# Mutating a Minibinder Against ArsR2

The target was the putative arsenical resistance operon repressor ArsR2 from Halobacterium salinarum.

Target sequence: MVQDATADGVMDASDACCAPPGNVDSDAMATDLQVLSAMGNDTRYELLRRIANADDGVCVCDLEATVGVSQSAVSQALSRLYTAGLVTRRKEGSWRYYEPTETTEVLLETLDDLRGNHE

Starting binder sequence: NNLTLSEIRNELLQILNKVQDAAGDSWFKADKIQKAGASEEILKALDEIDEIYDEQEKALKEAIEIVEKLIAAEQ

This is the structural model for those sequences.
């Protein structure tokens, strides 16, 4: 049996691979992953929701008492949220507060809509 | 040693993250000091420290923005 070089057994370009995958904007990916990874932890997500659900921001002392983890764990969690642009800090008189950013409000509203949005 | 614009941006981001971490830790410690009953002089100093961290963060963000505009212009 002679296998001809022109036989159907020769792999052509259409059989070699699929269409190339699309490109990714690496700067946008890094920004998005910073936000999503900051939210993707039980303690950080709980803190974020508590901050976003408060009317006038949340005092540092209230956050520490509420979550039931060490002060350094709360501080680290809030730093991760701050660096990701999910919370800001505000001082009013002598009181120190954390507040949600607009990014947080949009993301949490979107999650709420997705979870409950089957009218 | 020639740094690319991307390497400069990454180094500035690393410094910014360290400043943000230190500021957050300072924020928590200042609250503790205040709750413990600090003198007016100490409270003023804590406010000045808050402002210094805010200015450091602002300056680093401005530097990063300059570099990001240069990177975008090369594309």
């Amino acid at each position: 049996m002679v296998q001809d070089a022109t036989a159907d057994g020769v792999m052509d370009a259409s059989d070699a691979c699929c269409a190339p995958p699309g490109n990714v904007d690496s700067d946008a990916m890094a920004t998005d992953l910073q936000v999503l990874s900051a939210m993707g932890n039980d303690t950080r997500y709980e803190l974020l929701r508590r901050i976003a659900n408060a009317d006038d921001g949340v005092c540092v002392c209230d956050l520490e008492a509420t979550v039931g983890v060490s002060q350094s764990a709360v501080s680290q969690a809030l730093s991760r949220l701050y660096t990701a642009g999910l919370v800001t800090r505000r001082k009013e008189g002598s009181w120190r507060y954390y507040e949600p950013t607009e990014t947080t409000e949009v993301l949490l509203e979107t999650l709420d809509d997705l979870r409950g949005n089957h009218e | 040693n020639n740094l690319t614009l991307s390497e400069i941006r990454n180094e500035l981001l690393q410094i910014l993250n360290k400043v943000q971490d230190a500021a957050g830790d300072s924020w928590f410690k200042a609250d503790k000091i205040q709750k413990a009953g600090a003198s007016e002089e100490i409270l003023k100093a804590l406010d000045e420290i808050d402002e210094i961290y805010d200015e450091q963060e602002k300056a680093l963000k401005e530097a990063i923005e300059i570099v990001e505009k240069l990177i975008a212009a090369e594309q």

Every structure and binding outcome described here was computed rather than measured.

## Variant 1

The binder mutations Gly24Tyr, Trp27Asp and Asp31Tyr together gave a far lower predicted affinity. Trp27 had rested against the target's Arg89, Arg90, Lys91, Arg96 and Tyr98, whereas the variant could not be placed reliably. Losing that broad ring may have been costly, but either tyrosine could also have crowded the interface.

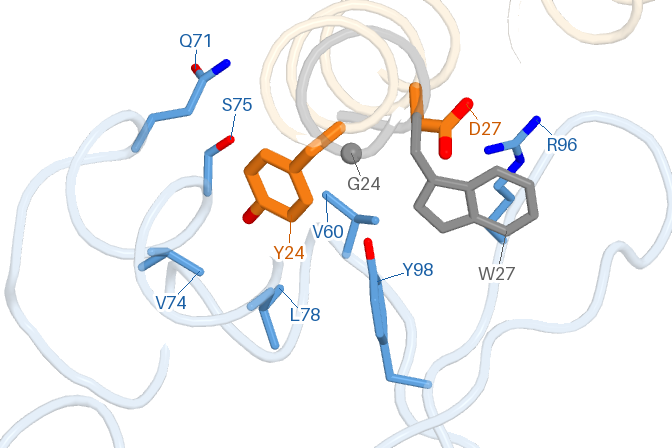
Trp27Asp and Gly24Tyr, with old side chains in gray, new ones in orange, and target residues, including Ser75, Arg96 and Tyr98, in blue. Here and below, any dashes link polar atoms that lie close in one sampled model; a bond that most other predictions lack is treated as absent in the text.

## Variant 2

Phe28Ile raised predicted affinity and gave a new parent sequence. Isoleucine kept phenylalanine's contacts with the target's Val60, Gln71 and Ser75 but gave up Val74 and Leu78, and binder Gln34 lost its hydrogen bond to target Arg96. These losses do not explain the gain, although a compact, branched side chain may fit this surface more easily.

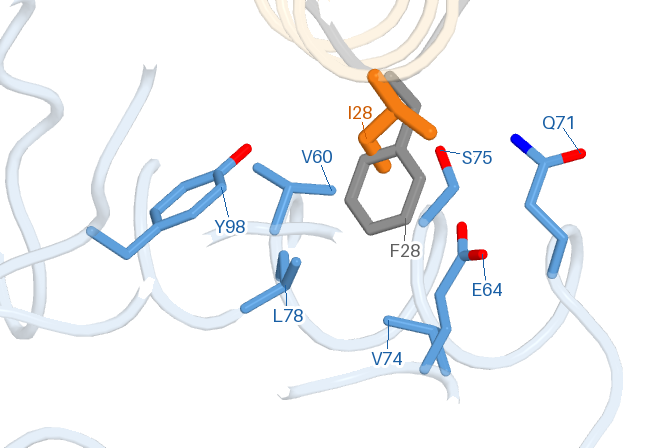
Phe28Ile among the target's Val60, Gln71, Val74, Ser75 and Leu78.

## Variant 3

With Lys29His, Asp31Asn and Gln34Asn, predicted affinity was essentially unchanged, and the parent sequence was kept. Each new residue gained a hydrogen bond: His29 to the target's Gln71, Asn31 to its Arg96 backbone and Asn34 to its Ser94 backbone. Losses elsewhere, including the salt bridge from binder Lys32 to target Glu64, may have offset these bonds.

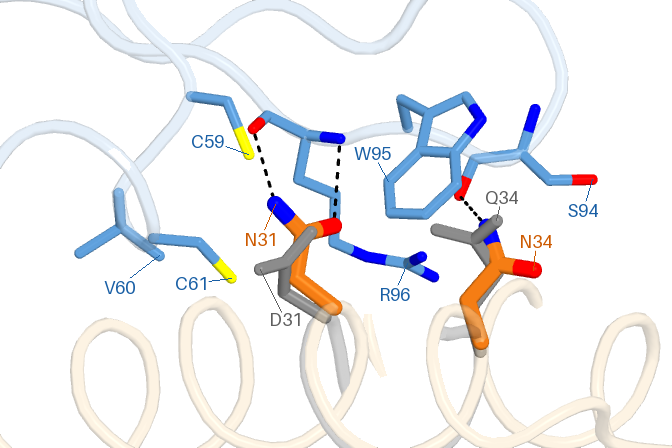
Asp31Asn and Gln34Asn beside the target's Cys61, Ser94, Trp95 and Arg96.

## Variant 4

Predicted affinity was far lower after Asp50Arg. The aspartate, on the binder's second helix, had formed salt bridges with the target's Lys91 and Arg96. No dependable binding mode emerged with arginine, probably because the charge reversal turned attraction to this basic patch into repulsion.

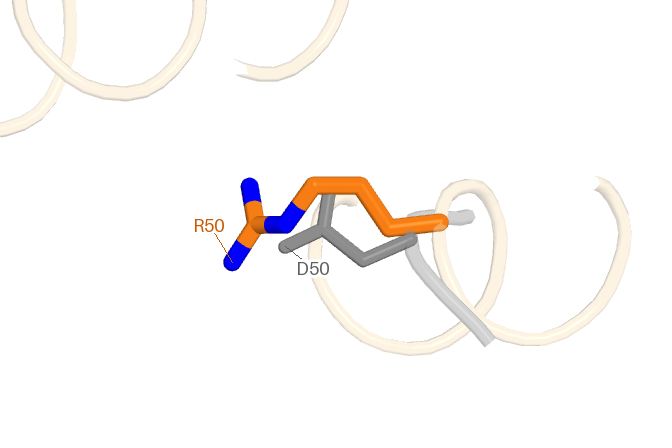
Asp50Arg, with the parent binder laid onto the new pose and no target residue near enough to draw.

## Variant 5

Combining Asp21Gln, Trp27Asp and Gln34Ile lowered predicted affinity sharply. In the parent sequence, Asp21 had hydrogen-bonded to target Ser79, Trp27 had covered the target's strands, and Gln34 had touched target Ser94. The variant's placement was uncertain. Trp27Asp, shared with variant 1, was a likely cause, though it was not tested alone.

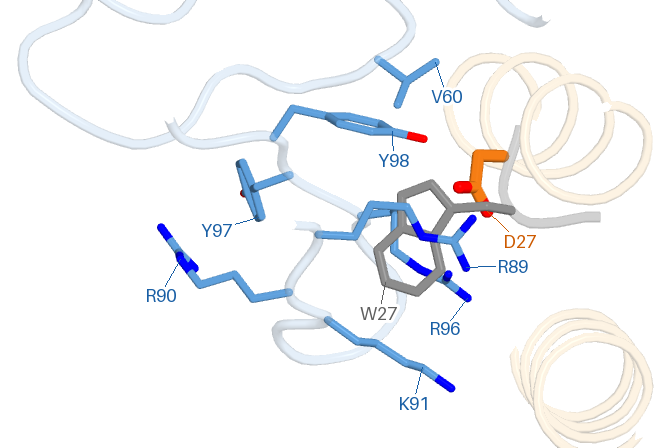
Trp27Asp with the target's Arg89, Lys91, Arg96 and Tyr98.

## Variant 6

Gln34Asn alone left predicted affinity about the same and was not adopted. The shorter amide still lay against the target's Ser94 and added hydrogen bonding to it. Meanwhile, binder Lys32 traded its salt bridge with target Glu64 for a hydrogen bond to target Gln71, so gains and losses may have cancelled.

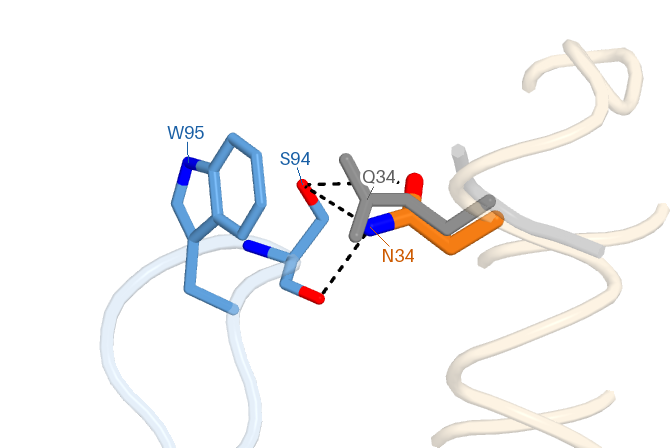
Gln34Asn next to the target's Ser94 and Trp95.

## Variant 7

The variant carrying Gln20Tyr, Gln34Thr and Asp50Trp had a much lower predicted affinity. Tyr20 touched the target's Tyr82 and Thr83 but lacked glutamine's hydrogen bond to the latter, while Thr34 gained one to target Arg96. Trp50 leaned on target Arg89 in place of the salt bridges to target Lys91 and Arg96. Given variant 4, the missing negative charge probably contributed.

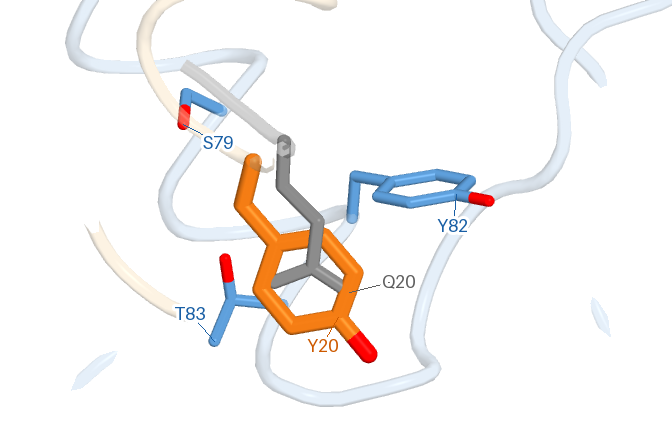
Gln20Tyr near the target's Ser79, Tyr82 and Thr83.

## Variant 8

Ala23Trp, Trp27Met and Asp50Tyr brought a steep fall in predicted affinity. The model found no convincing complex. The binder's Trp27 and Asp50 had both engaged the target's Lys91 and Arg96, so this patch presumably lost its aromatic cover and a charge partner at once.

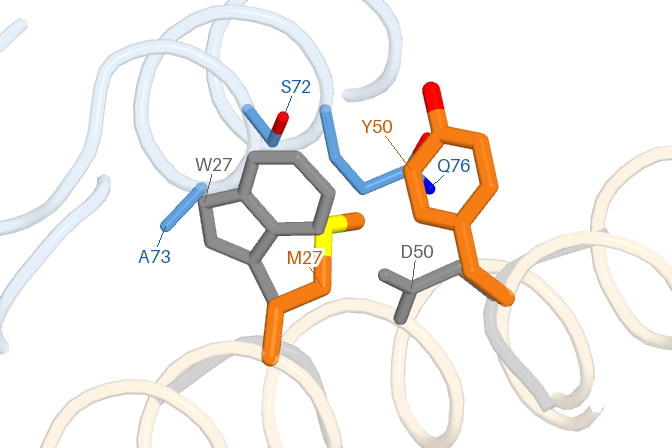
Trp27Met and Asp50Tyr, with the parent binder overlaid on the new pose and the target's Ser72, Ala73 and Gln76 drawn.

## Variant 9

Predicted affinity was higher with Gly24Ala, Asp31Asn and Gln34Asn, and all three entered the parent sequence. Where glycine had made little contact, Ala24 settled against the target's Ser75 and Ser79. Asn31, replacing a loosely engaged aspartate, touched target Cys61 and hydrogen-bonded to the backbone of target Arg96. Asn34 bonded to the backbone of target Ser94 and reached the neighbouring Trp95.

Both asparagines had appeared without benefit in variant 3, which points toward alanine, whose methyl group adds packing and favors a helix. That variant also carried Lys29His, however, so the comparison did not isolate Gly24Ala.

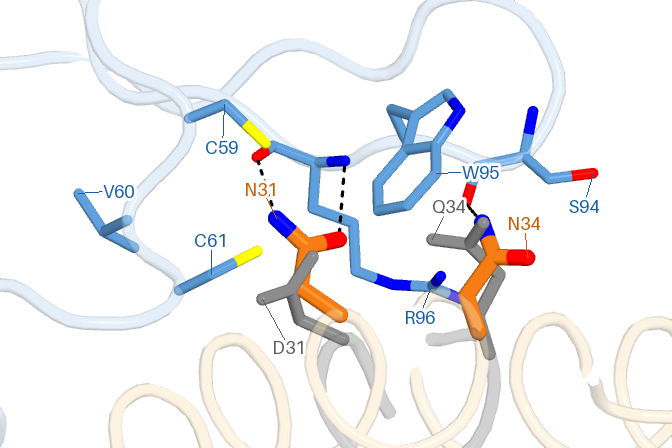
Asp31Asn and Gln34Asn with the target's Cys61, Ser94, Trp95 and Arg96.

## Variant 10

Gln20Asn, Lys32Trp and Asn34Tyr gave a slightly higher predicted affinity and were carried forward. Asn20 kept the hydrogen bond to target Thr83, touched target Tyr82, and bonded through its own backbone to target Ser79. Trp32 exchanged lysine's polar links to the target's Glu64 and Gln71 for contact with its Cys61. Tyr34 stayed against the target's Ser94 and Trp95 without asparagine's hydrogen bond. This mixture of gains and losses may explain the small margin.

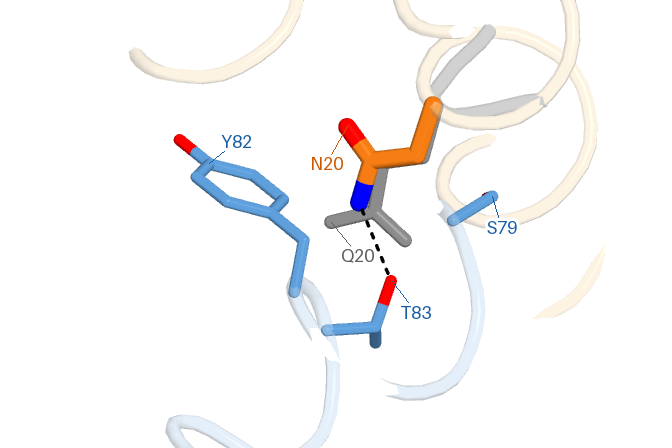
Gln20Asn beside the target's Ser79, Tyr82 and Thr83.

## Variant 11

After Tyr34His, Leu46Glu and Glu57Trp, predicted affinity was far lower. Tyr34 had lain against the target's Ser94 and Trp95, Leu46 had only grazed its Arg96, and Glu57 had hydrogen-bonded to its Tyr82. With no trustworthy structure for the new complex, the cause remained unclear. Lost contacts were one possibility, and disruption of the binder's own packing by a charge at position 46 was another.

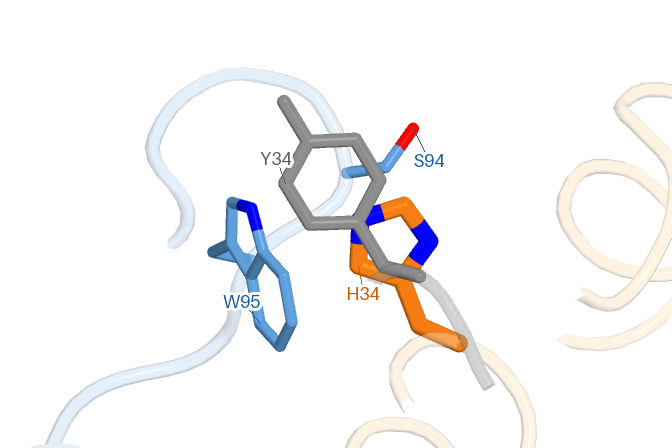
Tyr34His with the target's Ser94 and Trp95.

## Variant 12

The single mutation Asn17Gln increased predicted affinity and joined the parent sequence. Asparagine had scarcely reached the target's Ser79, Arg80 and Thr83. Glutamine, one methylene longer, hydrogen-bonded to both the serine and the threonine. The added reach apparently outweighed the loss of a salt bridge between binder Asp21 and target Arg80.

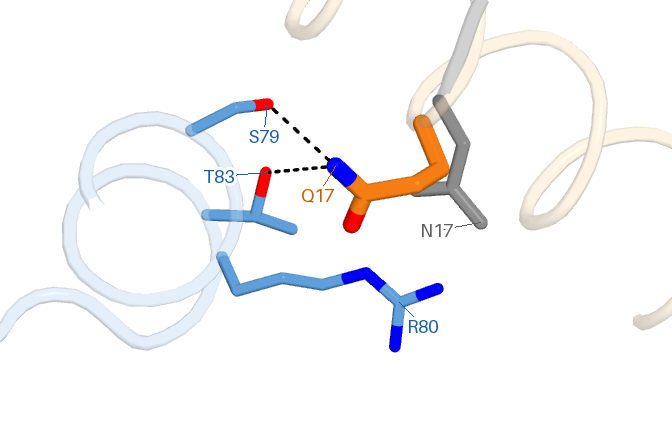
Asn17Gln near the target's Ser79, Arg80 and Thr83.

## Variant 13

Ala23Trp made no appreciable difference to predicted affinity, so alanine stayed. The indole lay against target Arg89, which alanine had only brushed, but binder Asp54 lost its salt bridge to that arginine. One interaction seems to have replaced another.

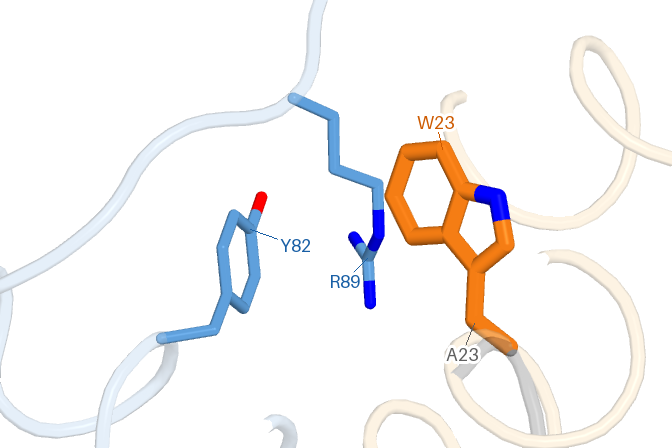
Ala23Trp beside the target's Tyr82 and Arg89.

## Variant 14

Together, Asn20Gln, Trp27Leu and Asn31Glu greatly lowered predicted affinity. The binder's Trp27 and Asn31 had hydrogen-bonded to the target backbone at Tyr97 and Arg96, respectively. Neither leucine nor charged glutamate has a side-chain hydrogen-bond donor, and leucine covers less surface than tryptophan. These differences may explain why no reliable complex was found, though the reversion at position 20 could also have contributed.

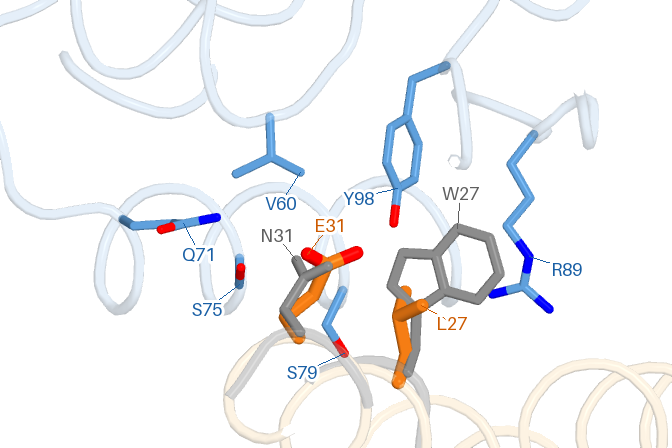
Trp27Leu and Asn31Glu, with the parent binder superimposed on the new pose and the target's Val60, Ser75, Arg89 and Tyr98 shown.

## Variant 15

The reversion Ile28Phe gave a lower predicted affinity, and isoleucine was retained. Phenylalanine kept contact with the target's Val60 and Gln71 and reached its Glu64, but left its Val74 and Ser75. Binder Trp27 also lost its hydrogen bond to the backbone of target Tyr97. As in variant 2, the smaller side chain appeared to fit better.

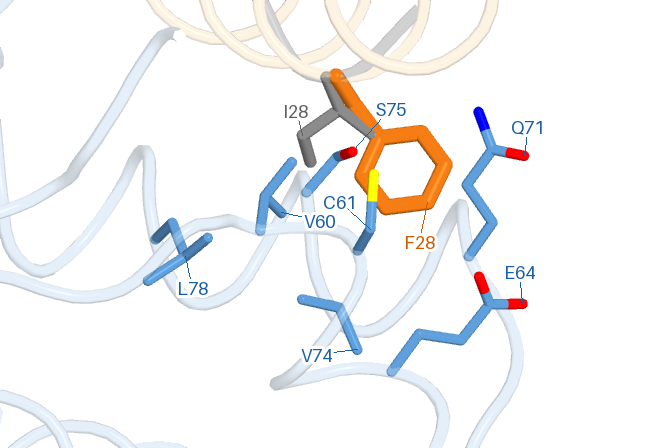
Ile28Phe among the target's Val60, Glu64, Gln71, Val74 and Ser75.

## What the predictions favor

The best design was variant 12, with a predicted affinity far higher than that of the starting binder. It carried Asn17Gln, Gln20Asn, Gly24Ala, Phe28Ile, Asp31Asn, Lys32Trp and Gln34Tyr.

Final binder sequence: NNLTLSEIRNELLQILQKVNDAAADSWIKANWIYKAGASEEILKALDEIDEIYDEQEKALKEAIEIVEKLIAAEQ

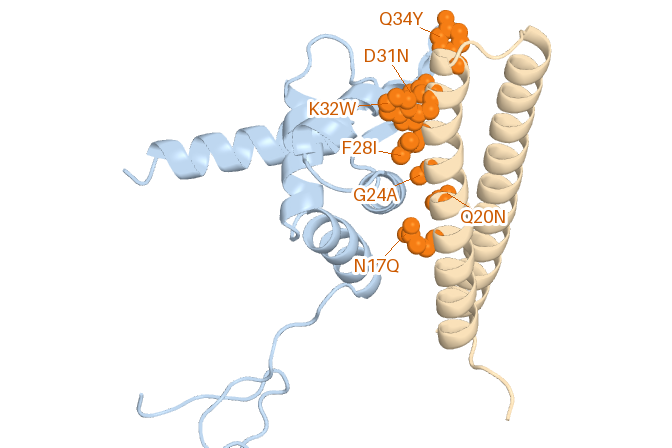
The final complex, with the target in pale blue, the binder in pale orange and side chains that differ from the start as orange spheres.

On the binder's first helix, the predictions favor tryptophan at position 27 to cover the target's strands, isoleucine at 28 against its Val60 and Val74, and glutamine at 17 to reach the hydroxyls of its Ser79 and Thr83. Short amides at binder positions 20 and 31, alanine at 24 and aromatic rings at 32 and 34 also suit the modelled interface, although they helped only as parts of combinations.

On the second helix, the predictions favor acidic side chains: Asp47 and Asp50 opposite the target's Lys91 and Arg96, Asp54 opposite its Arg89, and Glu57 beside its Tyr82. Of these binder residues, only Asp50 was tested alone.

The changes to avoid are a positive charge at binder position 50, phenylalanine at 28 and probably any loss of Trp27 or Asp50, since every variant lacking either had a far lower predicted affinity. Extra hydrogen bonds or bulk may bring little when they displace an existing salt bridge.